Editing a minibinder against cytochrome c

The target is cytochrome c from Gammaproteobacteria.

Target sequence: MIRAVFLLGALSISPLAGADDHRAQVNYMIHCQGCHLPDAVGFDGRVPRMKDFAGYFLHSEQGREFLIRVPGVSSASLPDDEIAELINWLLVTYSIAQLPADFSPFTTTEVASLRSRPESDPEATRKIILDRIAADSPALARQMAVVID

Starting binder sequence: MDEKKKYSKKHPEEFAKLLADYDEESDKLRDEMLDAYNKHGMAYVMKNLKDEKGEFYQKKAKLNEKFSKRLEELIEKLKAKQ

Here is the predicted structure of the unmutated complex.
């Protein structure tokens, strides 16, 4: 009779803030091009354009999808759950102030779906997305103008 | 912001100073939000960002208004030098 005993998930250590953040940080360093936005060619580890900027993409559905569909992310040699972990860590760590108030974290399922549709022209798509966000929100346009060049 | 591109190419140091000042104050806000995230979780941070009386809503609004205004004033100053 095994009534077992199993503490599934009960052993999951969720001081995961440290463990998940560390894995995400290491994956960021190894796969930095996977989180690369087009205007950060030659990403050098300081990431000023992702810093205080990447969260603006979450103000449109197309922008949210773009962050996963860009070739560096969509083609990265990481499983979908680690991509979701990485992008969520990146958004929180570097751009939490630019996130929309209704932001929800990326999920593994969402990442899997978006990776199946890679972005073929990231530079053009980025411009279209940012132009639309700016057209739809004068406040965001004024904010982005401070940092975008 | 066609005017920003025009004047930032001619006066790169003044625009770099504005961006550096922005980065300094933006870093403080981001650190406060990260501290709140670590202590209280994402739902707490987003509630204070959504509510107009929320701590982060007000700090973000002040930061953004200050630097949008400084950018506009810098452009007007440089136009007056012509």
């Amino acid at each position: 009779m095994i009534r077992a005993v199993f503490l599934l998930g009960a052993l999951s250590i969720s001081p995961l803030a440290g463990a998940d953040d560390h894995r995400a940080q290491v994956n960021y360093m190894i796969h930095c091009q996977g989180c690369h936005l087009p205007d950060a060619v030659g990403f050098d580890g300081r990431v000023p354009r992702m810093k205080d900027f990447a969260g603006y993409f979450l103000h449109s559905e197309q922008g949210r999808e773009f962050l996963i569909r860009v070739p560096g992310v969509s083609s990265a040699s990481l499983p979908d759950d680690e991509i979701a972990e990485l992008i969520n860590w990146l958004l929180v760590t570097y751009s939490i102030a630019q996130l929309p108030a209704d932001f929800s974290p990326f999920t593994t399922t969402e990442v899997a779906s978006l990776r199946s549709r890679p972005e073929s022209d990231p530079e053009a798509t980025r411009k279209i997305i940012l132009d639309r966000i700016a057209a739809d929100s004068p406040a965001l346009a004024r904010q982005m103008a401070v940092v975008i060049d | 912001m066609d005017e920003k591109k025009k004047y930032s190419k001619k006066h790169p140091e003044e625009f770099a100073k504005l961006l550096a000042d922005y980065d300094e104050e933006s870093d403080k806000l981001r650190d406060e939000m990260l501290d709140a995230y670590n202590k209280h979780g994402m739902a707490y941070v987003m509630k204070n960002l959504k509510d107009e009386k929320g701590e982060f809503y007000q700090k973000k609004a002040k930061l953004n208004e200050k630097f949008s205004k400084r950018l506009e004033e810098l452009i007007e100053k440089l136009k007056a030098k012509q």

All structures and outcomes here are computed rather than measured, so every effect on binding is a prediction.

Q: The starting design is the first template. What does Arg30→Trp, in binder helix 2, do?

A: It is predicted to weaken binding greatly. Arg30 forms a salt bridge with target Asp52 and rests against Tyr94, although it lies near the like-charged Lys51. With tryptophan, the binder has no reliable placement, perhaps because a neutral ring cannot replace the charge pairing.

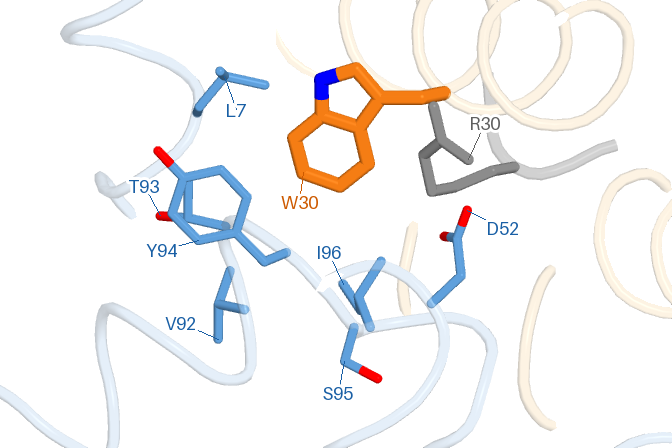
Arg30→Trp, with the old side chain gray, the new one orange, and target residues including Asp52 and Tyr94 blue. In every panel, a dashed line is a polar contact in that particular model; the text goes by what most predictions agree on, which may be fewer bonds.

Q: How does Arg30→Ile fare together with Leu34→His, both in helix 2?

A: The pair ranks far worse, and its bound arrangement is uncertain. Isoleucine cannot form a salt bridge with target Asp52, and histidine brings polarity where Leu34 meets target Val92. Either edit could be responsible.

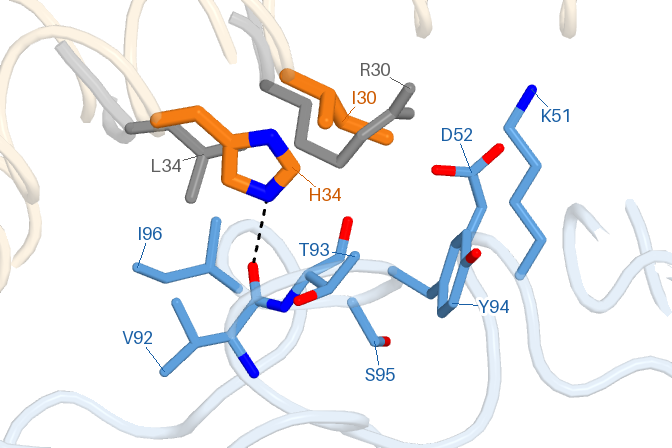
Arg30→Ile and Leu34→His near target Lys51, Asp52, Val92 and Tyr94.

Q: What follows from Lys10→Glu, in helix 1?

A: The design ranks better and becomes the template. Neither side chain keeps a steady contact with the target, so the contacts do not explain the gain from this charge reversal.

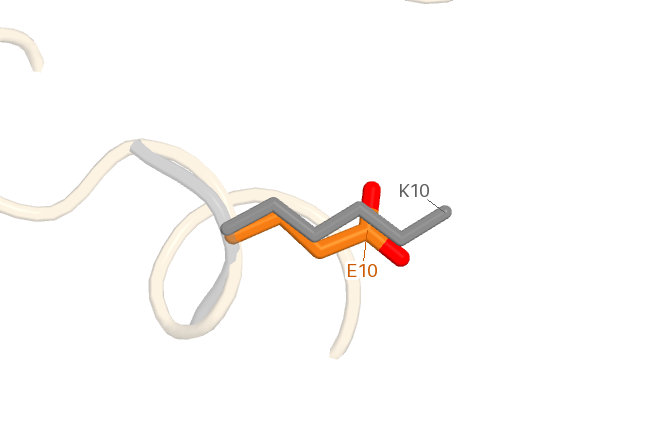
Lys10→Glu, with no target residue near enough to be drawn.

Q: What about Leu18→Glu with Leu34→Phe, both in helix 2?

A: The calculation strongly disfavors them and finds no dependable docking. Leu18 only grazes target Val146, while Leu34 nestles against target Val92, Thr93 and Ile96. The ring may crowd that patch, or the new charge may unsettle the binder.

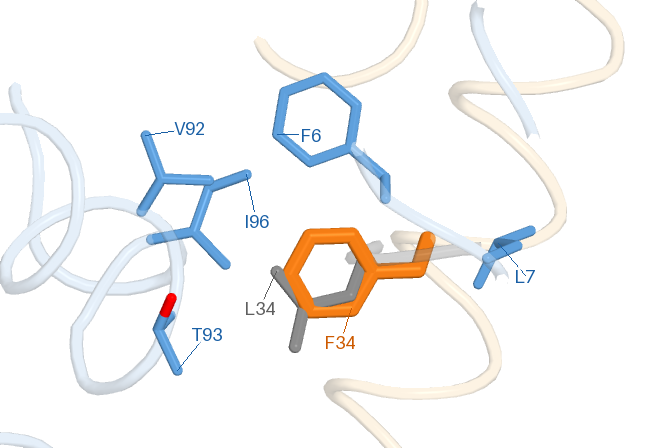
Leu34→Phe beside target Val92, Thr93 and Ile96.

Q: How does Glu72→Asp, in helix 4, compare with the template?

A: It ranks worse. Glu72 forms a salt bridge with target Arg142, whereas the shorter aspartate holds no lasting contact. Binder Glu65 also loses its bridge to that arginine. These losses accompany the drop but do not establish its cause.

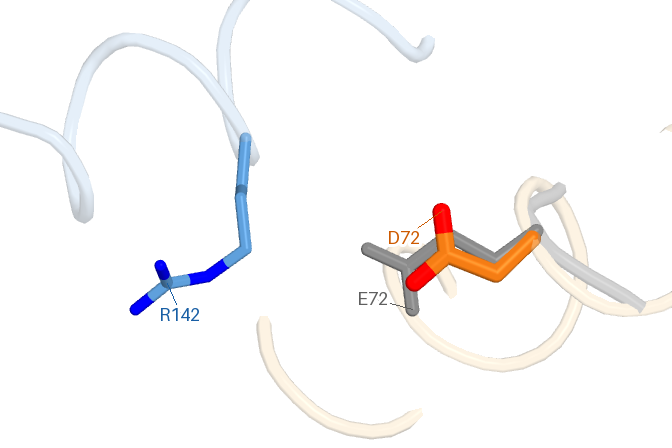
Glu72→Asp and target Arg142.

Q: What is the effect of Leu71→Ile, also in helix 4?

A: It is predicted to weaken binding. The side chain's contact moves from target Ala145 to Val146. Binder Lys4 gains a salt bridge with target Asp149 and binder Val45 meets target Ile96, but Lys4 loses its hydrogen bond to the Val146 backbone and Glu65 its bridge to target Arg142. Isoleucine branches closer to the backbone, which may shift the fit.

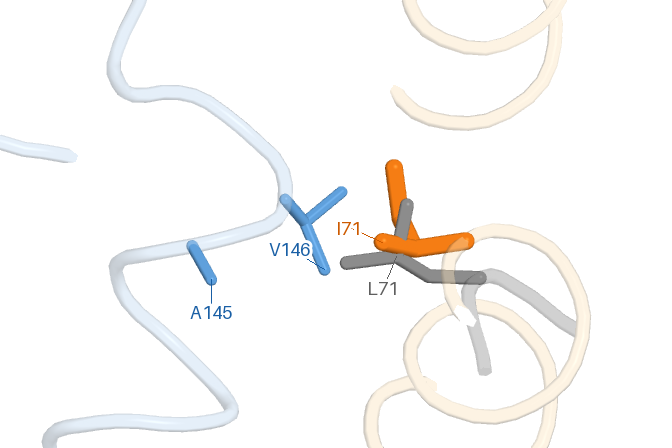
Leu71→Ile beside target Ala145 and Val146.

Q: What does Met33→Leu, in helix 2, do?

A: It is predicted to strengthen binding greatly and is carried forward. Leucine keeps methionine's contacts with target Ile96 and Ala97, and binder Met42 and Val45 now reach Ile96 too. The more compact, less flexible side chain plausibly lets helix 3 close around this hydrophobic spot.

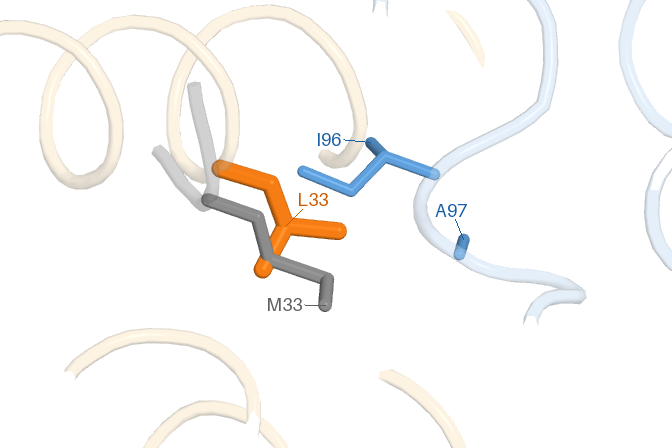
Met33→Leu beside target Ile96 and Ala97.

Q: How do Tyr22→Leu, in helix 2, and Ser68→Phe, in helix 4, fare together?

A: They rank far worse, with no trustworthy model of the complex. Tyr22 covers target Val146 and Val147, and Ser68 touches target Arg142 and hydrogen-bonds to its backbone. Leucine offers less surface, while phenylalanine is bulky and lacks a hydroxyl. The round does not separate these possible costs.

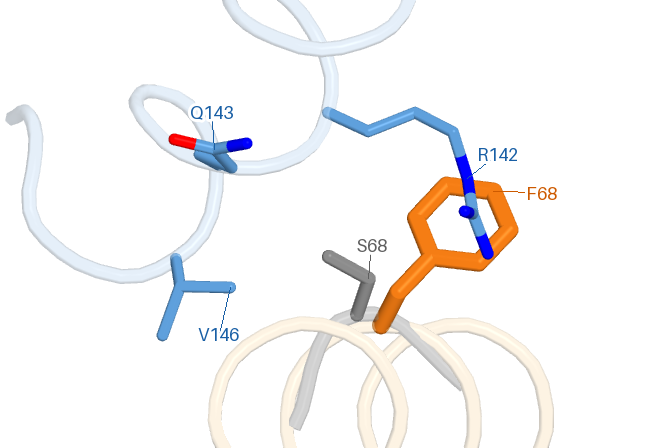
Ser68→Phe laid onto the earlier design's pose, near target Arg142, Gln143 and Val146.

Q: What happens with Lys4→Phe, in helix 1?

A: By the model, the design is much less likely to bind, and it finds no settled position. Lys4 hydrogen-bonds to the backbone of target Ala145, Val146 and Ile148. An amino group suits the carbonyl oxygens exposed at a helix end, and a phenyl ring probably forfeits that anchor.

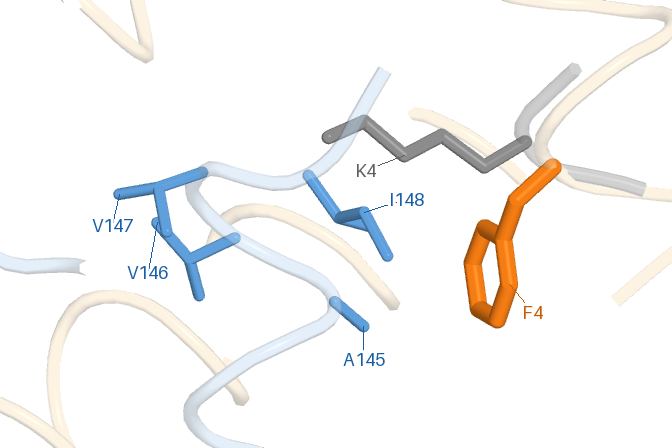
Lys4→Phe laid onto the earlier design's pose, near target Ala145 through Ile148.

Q: What about Lys5→Tyr, in helix 1, with Lys60→Ile, in helix 4?

A: The pair is strongly disfavored by the calculation, which cannot place the binder with confidence. Lys5 merely brushes target Asp149, while Lys60 donates a hydrogen bond to the backbone of target Ala97. Losing that bond is a plausible cost, though neither edit is tested alone.

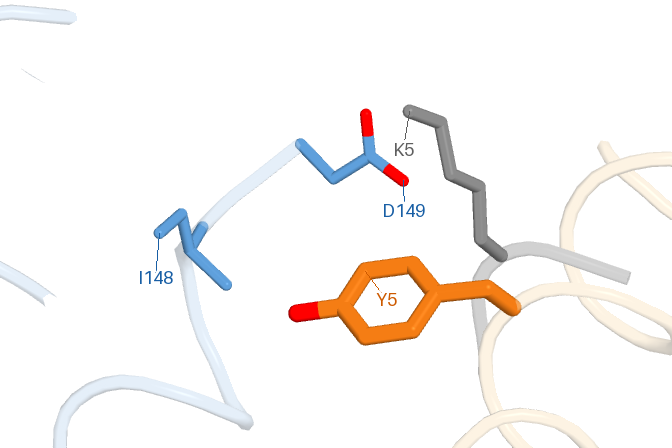
Lys5→Tyr laid onto the earlier design's pose, near target Ile148 and Asp149.

Q: How does Leu34→Val, in helix 2, combine with Ser68→Asn, in helix 4?

A: The result ranks far worse and has no clear binding mode. Valine may fall short of target Val92 and Thr93, which Leu34 touches, and asparagine may not fit where serine bonds to the backbone of target Arg142. Either or both could matter.

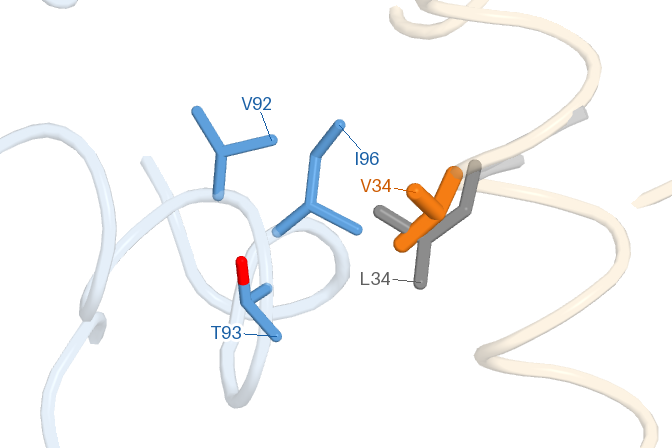
Leu34→Val near target Val92, Thr93 and Ile96.

Q: What do Met42→Leu and Lys50→Tyr, both in helix 3, do together?

A: The calculation favors them, and both enter the template. Leu42 keeps the contact with target Ile96 and adds Phe103. Where Lys50 touches only target Ala101, Tyr50 lies against Pro100 as well and hydrogen-bonds to the Leu99 backbone. Fuller coverage of this target loop may explain the gain, which belongs to the pair.

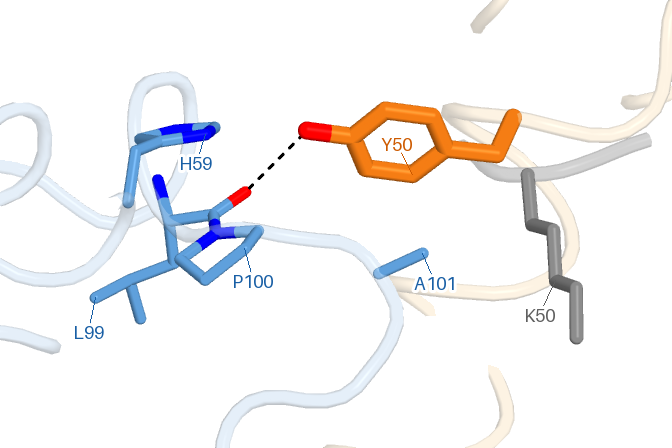
Lys50→Tyr near target His59, Leu99, Pro100 and Ala101.

Q: What follows from Leu19→Phe, in helix 2?

A: Predicted binding weakens sharply. Leu19 rests on target Val147, whereas the ring meets Val146 and Ile148. Binder Lys4 trades its backbone hydrogen bonds with Val146 and Ile148 for bonding to Val147, and binder Ser26 loses its bond to target Asp52. The added bulk seems to displace polar contacts elsewhere.

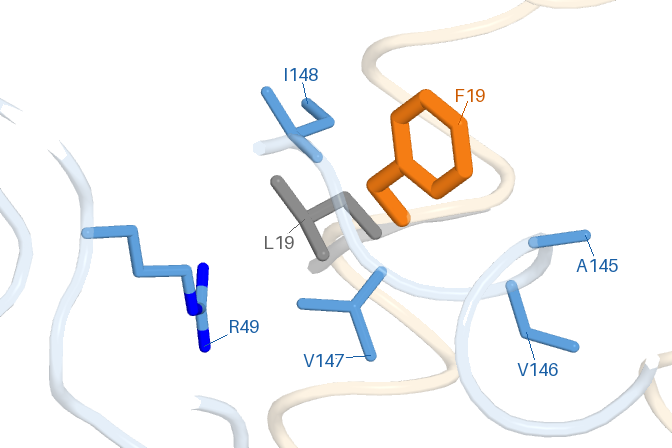
Leu19→Phe near target Arg49 and Ala145 through Ile148.

Q: How does Tyr37→Asn, in helix 2, fare?

A: It ranks about the same, and the template keeps tyrosine. Tyr37 touches target Val92 and Ile96, while asparagine retains only Ile96. The ring's contact with Val92 appears dispensable.

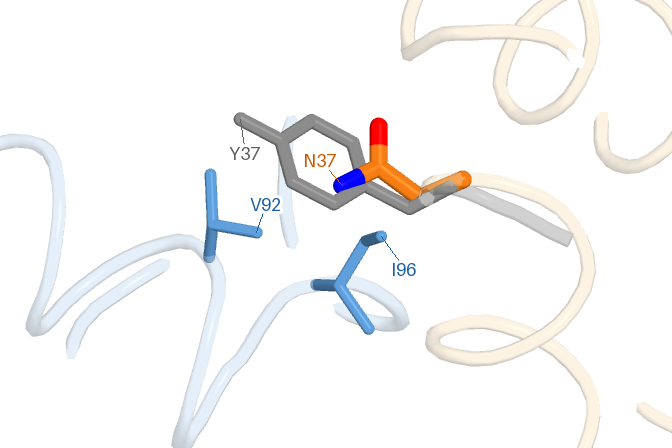
Tyr37→Asn beside target Val92 and Ile96.

Q: What is the effect of Ser26→Lys, in helix 2?

A: The design is far less likely to bind, by the model, and no convincing complex emerges. Ser26 hydrogen-bonds to target Asp52. Lysine complements that charge in principle, but may be too long for the space serine occupies.

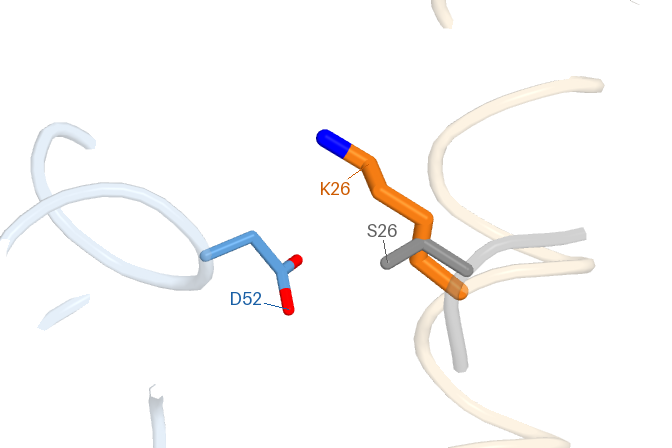
Ser26→Lys and target Asp52.

Q: What does Arg30→Phe, in helix 2, do?

A: It ranks far worse. Phenylalanine still touches target Tyr94 and adds Ile96, but gives up arginine's salt bridge with Asp52 and its hydrogen bond, in this template, to the Thr93 backbone. Binder Tyr22 and Leu49 gain contacts with target Asp52 and Ile96, respectively, while Leu34 leaves target Val92 and Thr93, and Tyr37 leaves Ile96. New packing apparently cannot replace arginine's polar bonds.

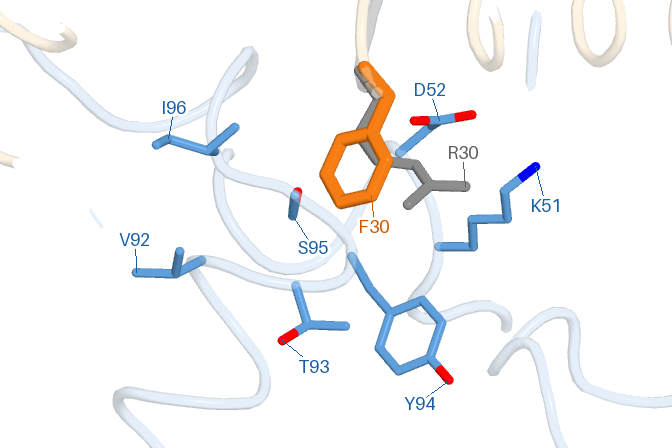
Arg30→Phe near target Asp52, Thr93, Tyr94 and Ile96.

Q: What happens with Glu72→Ala, in helix 4?

A: Predicted binding is essentially unchanged, and the template stays. Binder positions 72 and 65 both lose their salt bridges with target Arg142, and Ser68 stops packing against it. The bridges therefore look optional here, so their loss alone is a poor explanation for the earlier aspartate result.

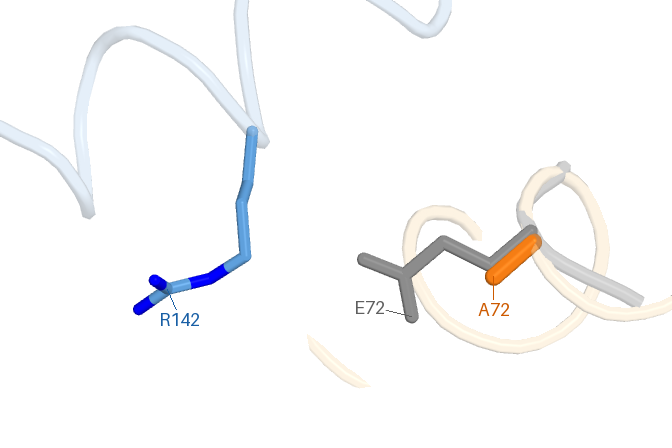
Glu72→Ala and target Arg142.

Q: How does Leu33→Pro, in helix 2, compare?

A: The calculation strongly disfavors it. Proline keeps target Ile96 but loses Ala97. Binder Tyr37 swaps Ile96 for target Trp89, binder Leu42 swaps target Ile96 and Phe103 for Asn88, and binder Tyr22 picks up target Asp52. Proline lacks a backbone amide hydrogen and probably distorts the helix, scattering the hydrophobic cluster.

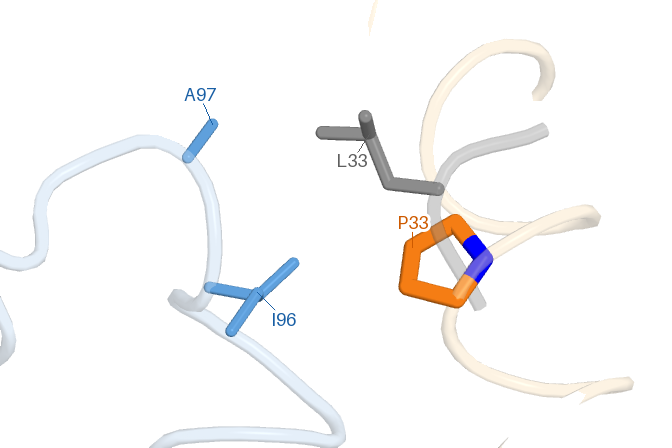
Leu33→Pro beside target Ile96 and Ala97.

Q: What about Arg30→Tyr, in helix 2, with Tyr50→Phe, in helix 3?

A: The pair ranks far worse, leaving the binder's placement unresolved. Tyrosine lacks the charge that pairs with target Asp52, and phenylalanine lacks a hydroxyl for the backbone of target Leu99. Earlier rounds suggest that losing Arg30 could suffice, so the hydroxyl's value remains unknown.

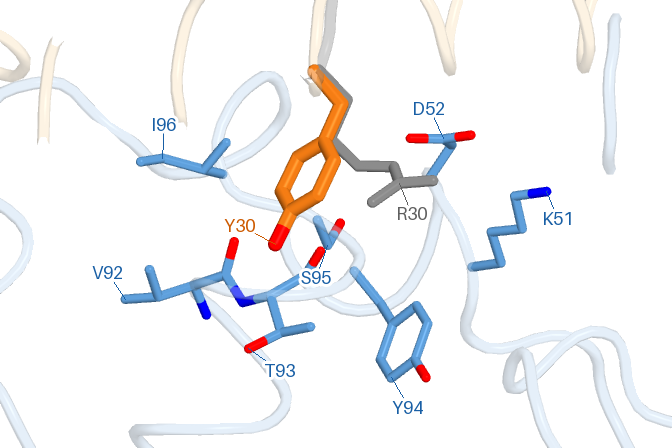
Arg30→Tyr laid onto the earlier design's pose, near target Asp52, Thr93 and Tyr94.

The best design overall carries Lys10→Glu, Met33→Leu, Met42→Leu and Lys50→Tyr. It ranks far better than the start, and its interface is predicted with confidence.

Final binder sequence: MDEKKKYSKEHPEEFAKLLADYDEESDKLRDELLDAYNKHGLAYVMKNLYDEKGEFYQKKAKLNEKFSKRLEELIEKLKAKQ

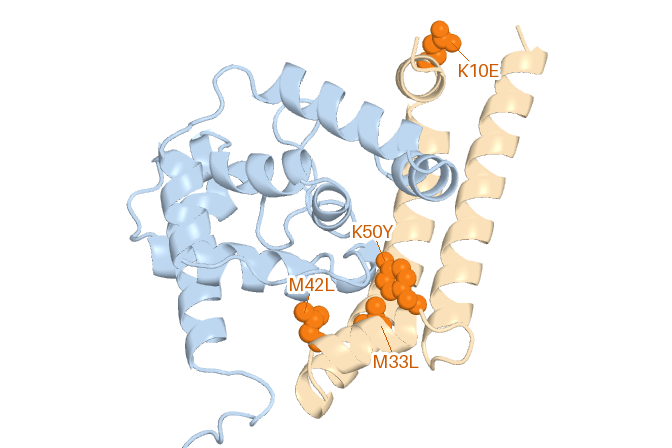
The final complex, with the target pale blue, the binder pale orange, and side chains that differ from the start as orange spheres.

Against this target, the predictions favor a snug hydrophobic cluster around target Ile96, built from binder Leu33, Leu34, Tyr37, Leu42 and Val45. Leucine at 33 has the clearest support, while position 37 tolerates asparagine. Leu42 and Tyr50 are favored as a pair, extending coverage along the target loop from Leu99 to Phe103. Binder Glu10 is favored too, for no reason visible in the contacts.

The predictions also favor specific polar side chains on the binder: arginine at 30 and a small serine at 26 facing target Asp52, and lysine at 4 facing the backbone of target Ala145, Val146 and Ile148. Binder Tyr22, Leu34, Lys60 and Ser68 seem worth keeping, though the evidence comes only from combined edits. Salt bridges to target Arg142 appear less important, even though aspartate at 72 is disfavored.

The changes to avoid, by the model, are aromatic rings in place of binder Lys4 or Arg30, extra bulk at 19 or 26, isoleucine at 71, and proline within the helix at 33.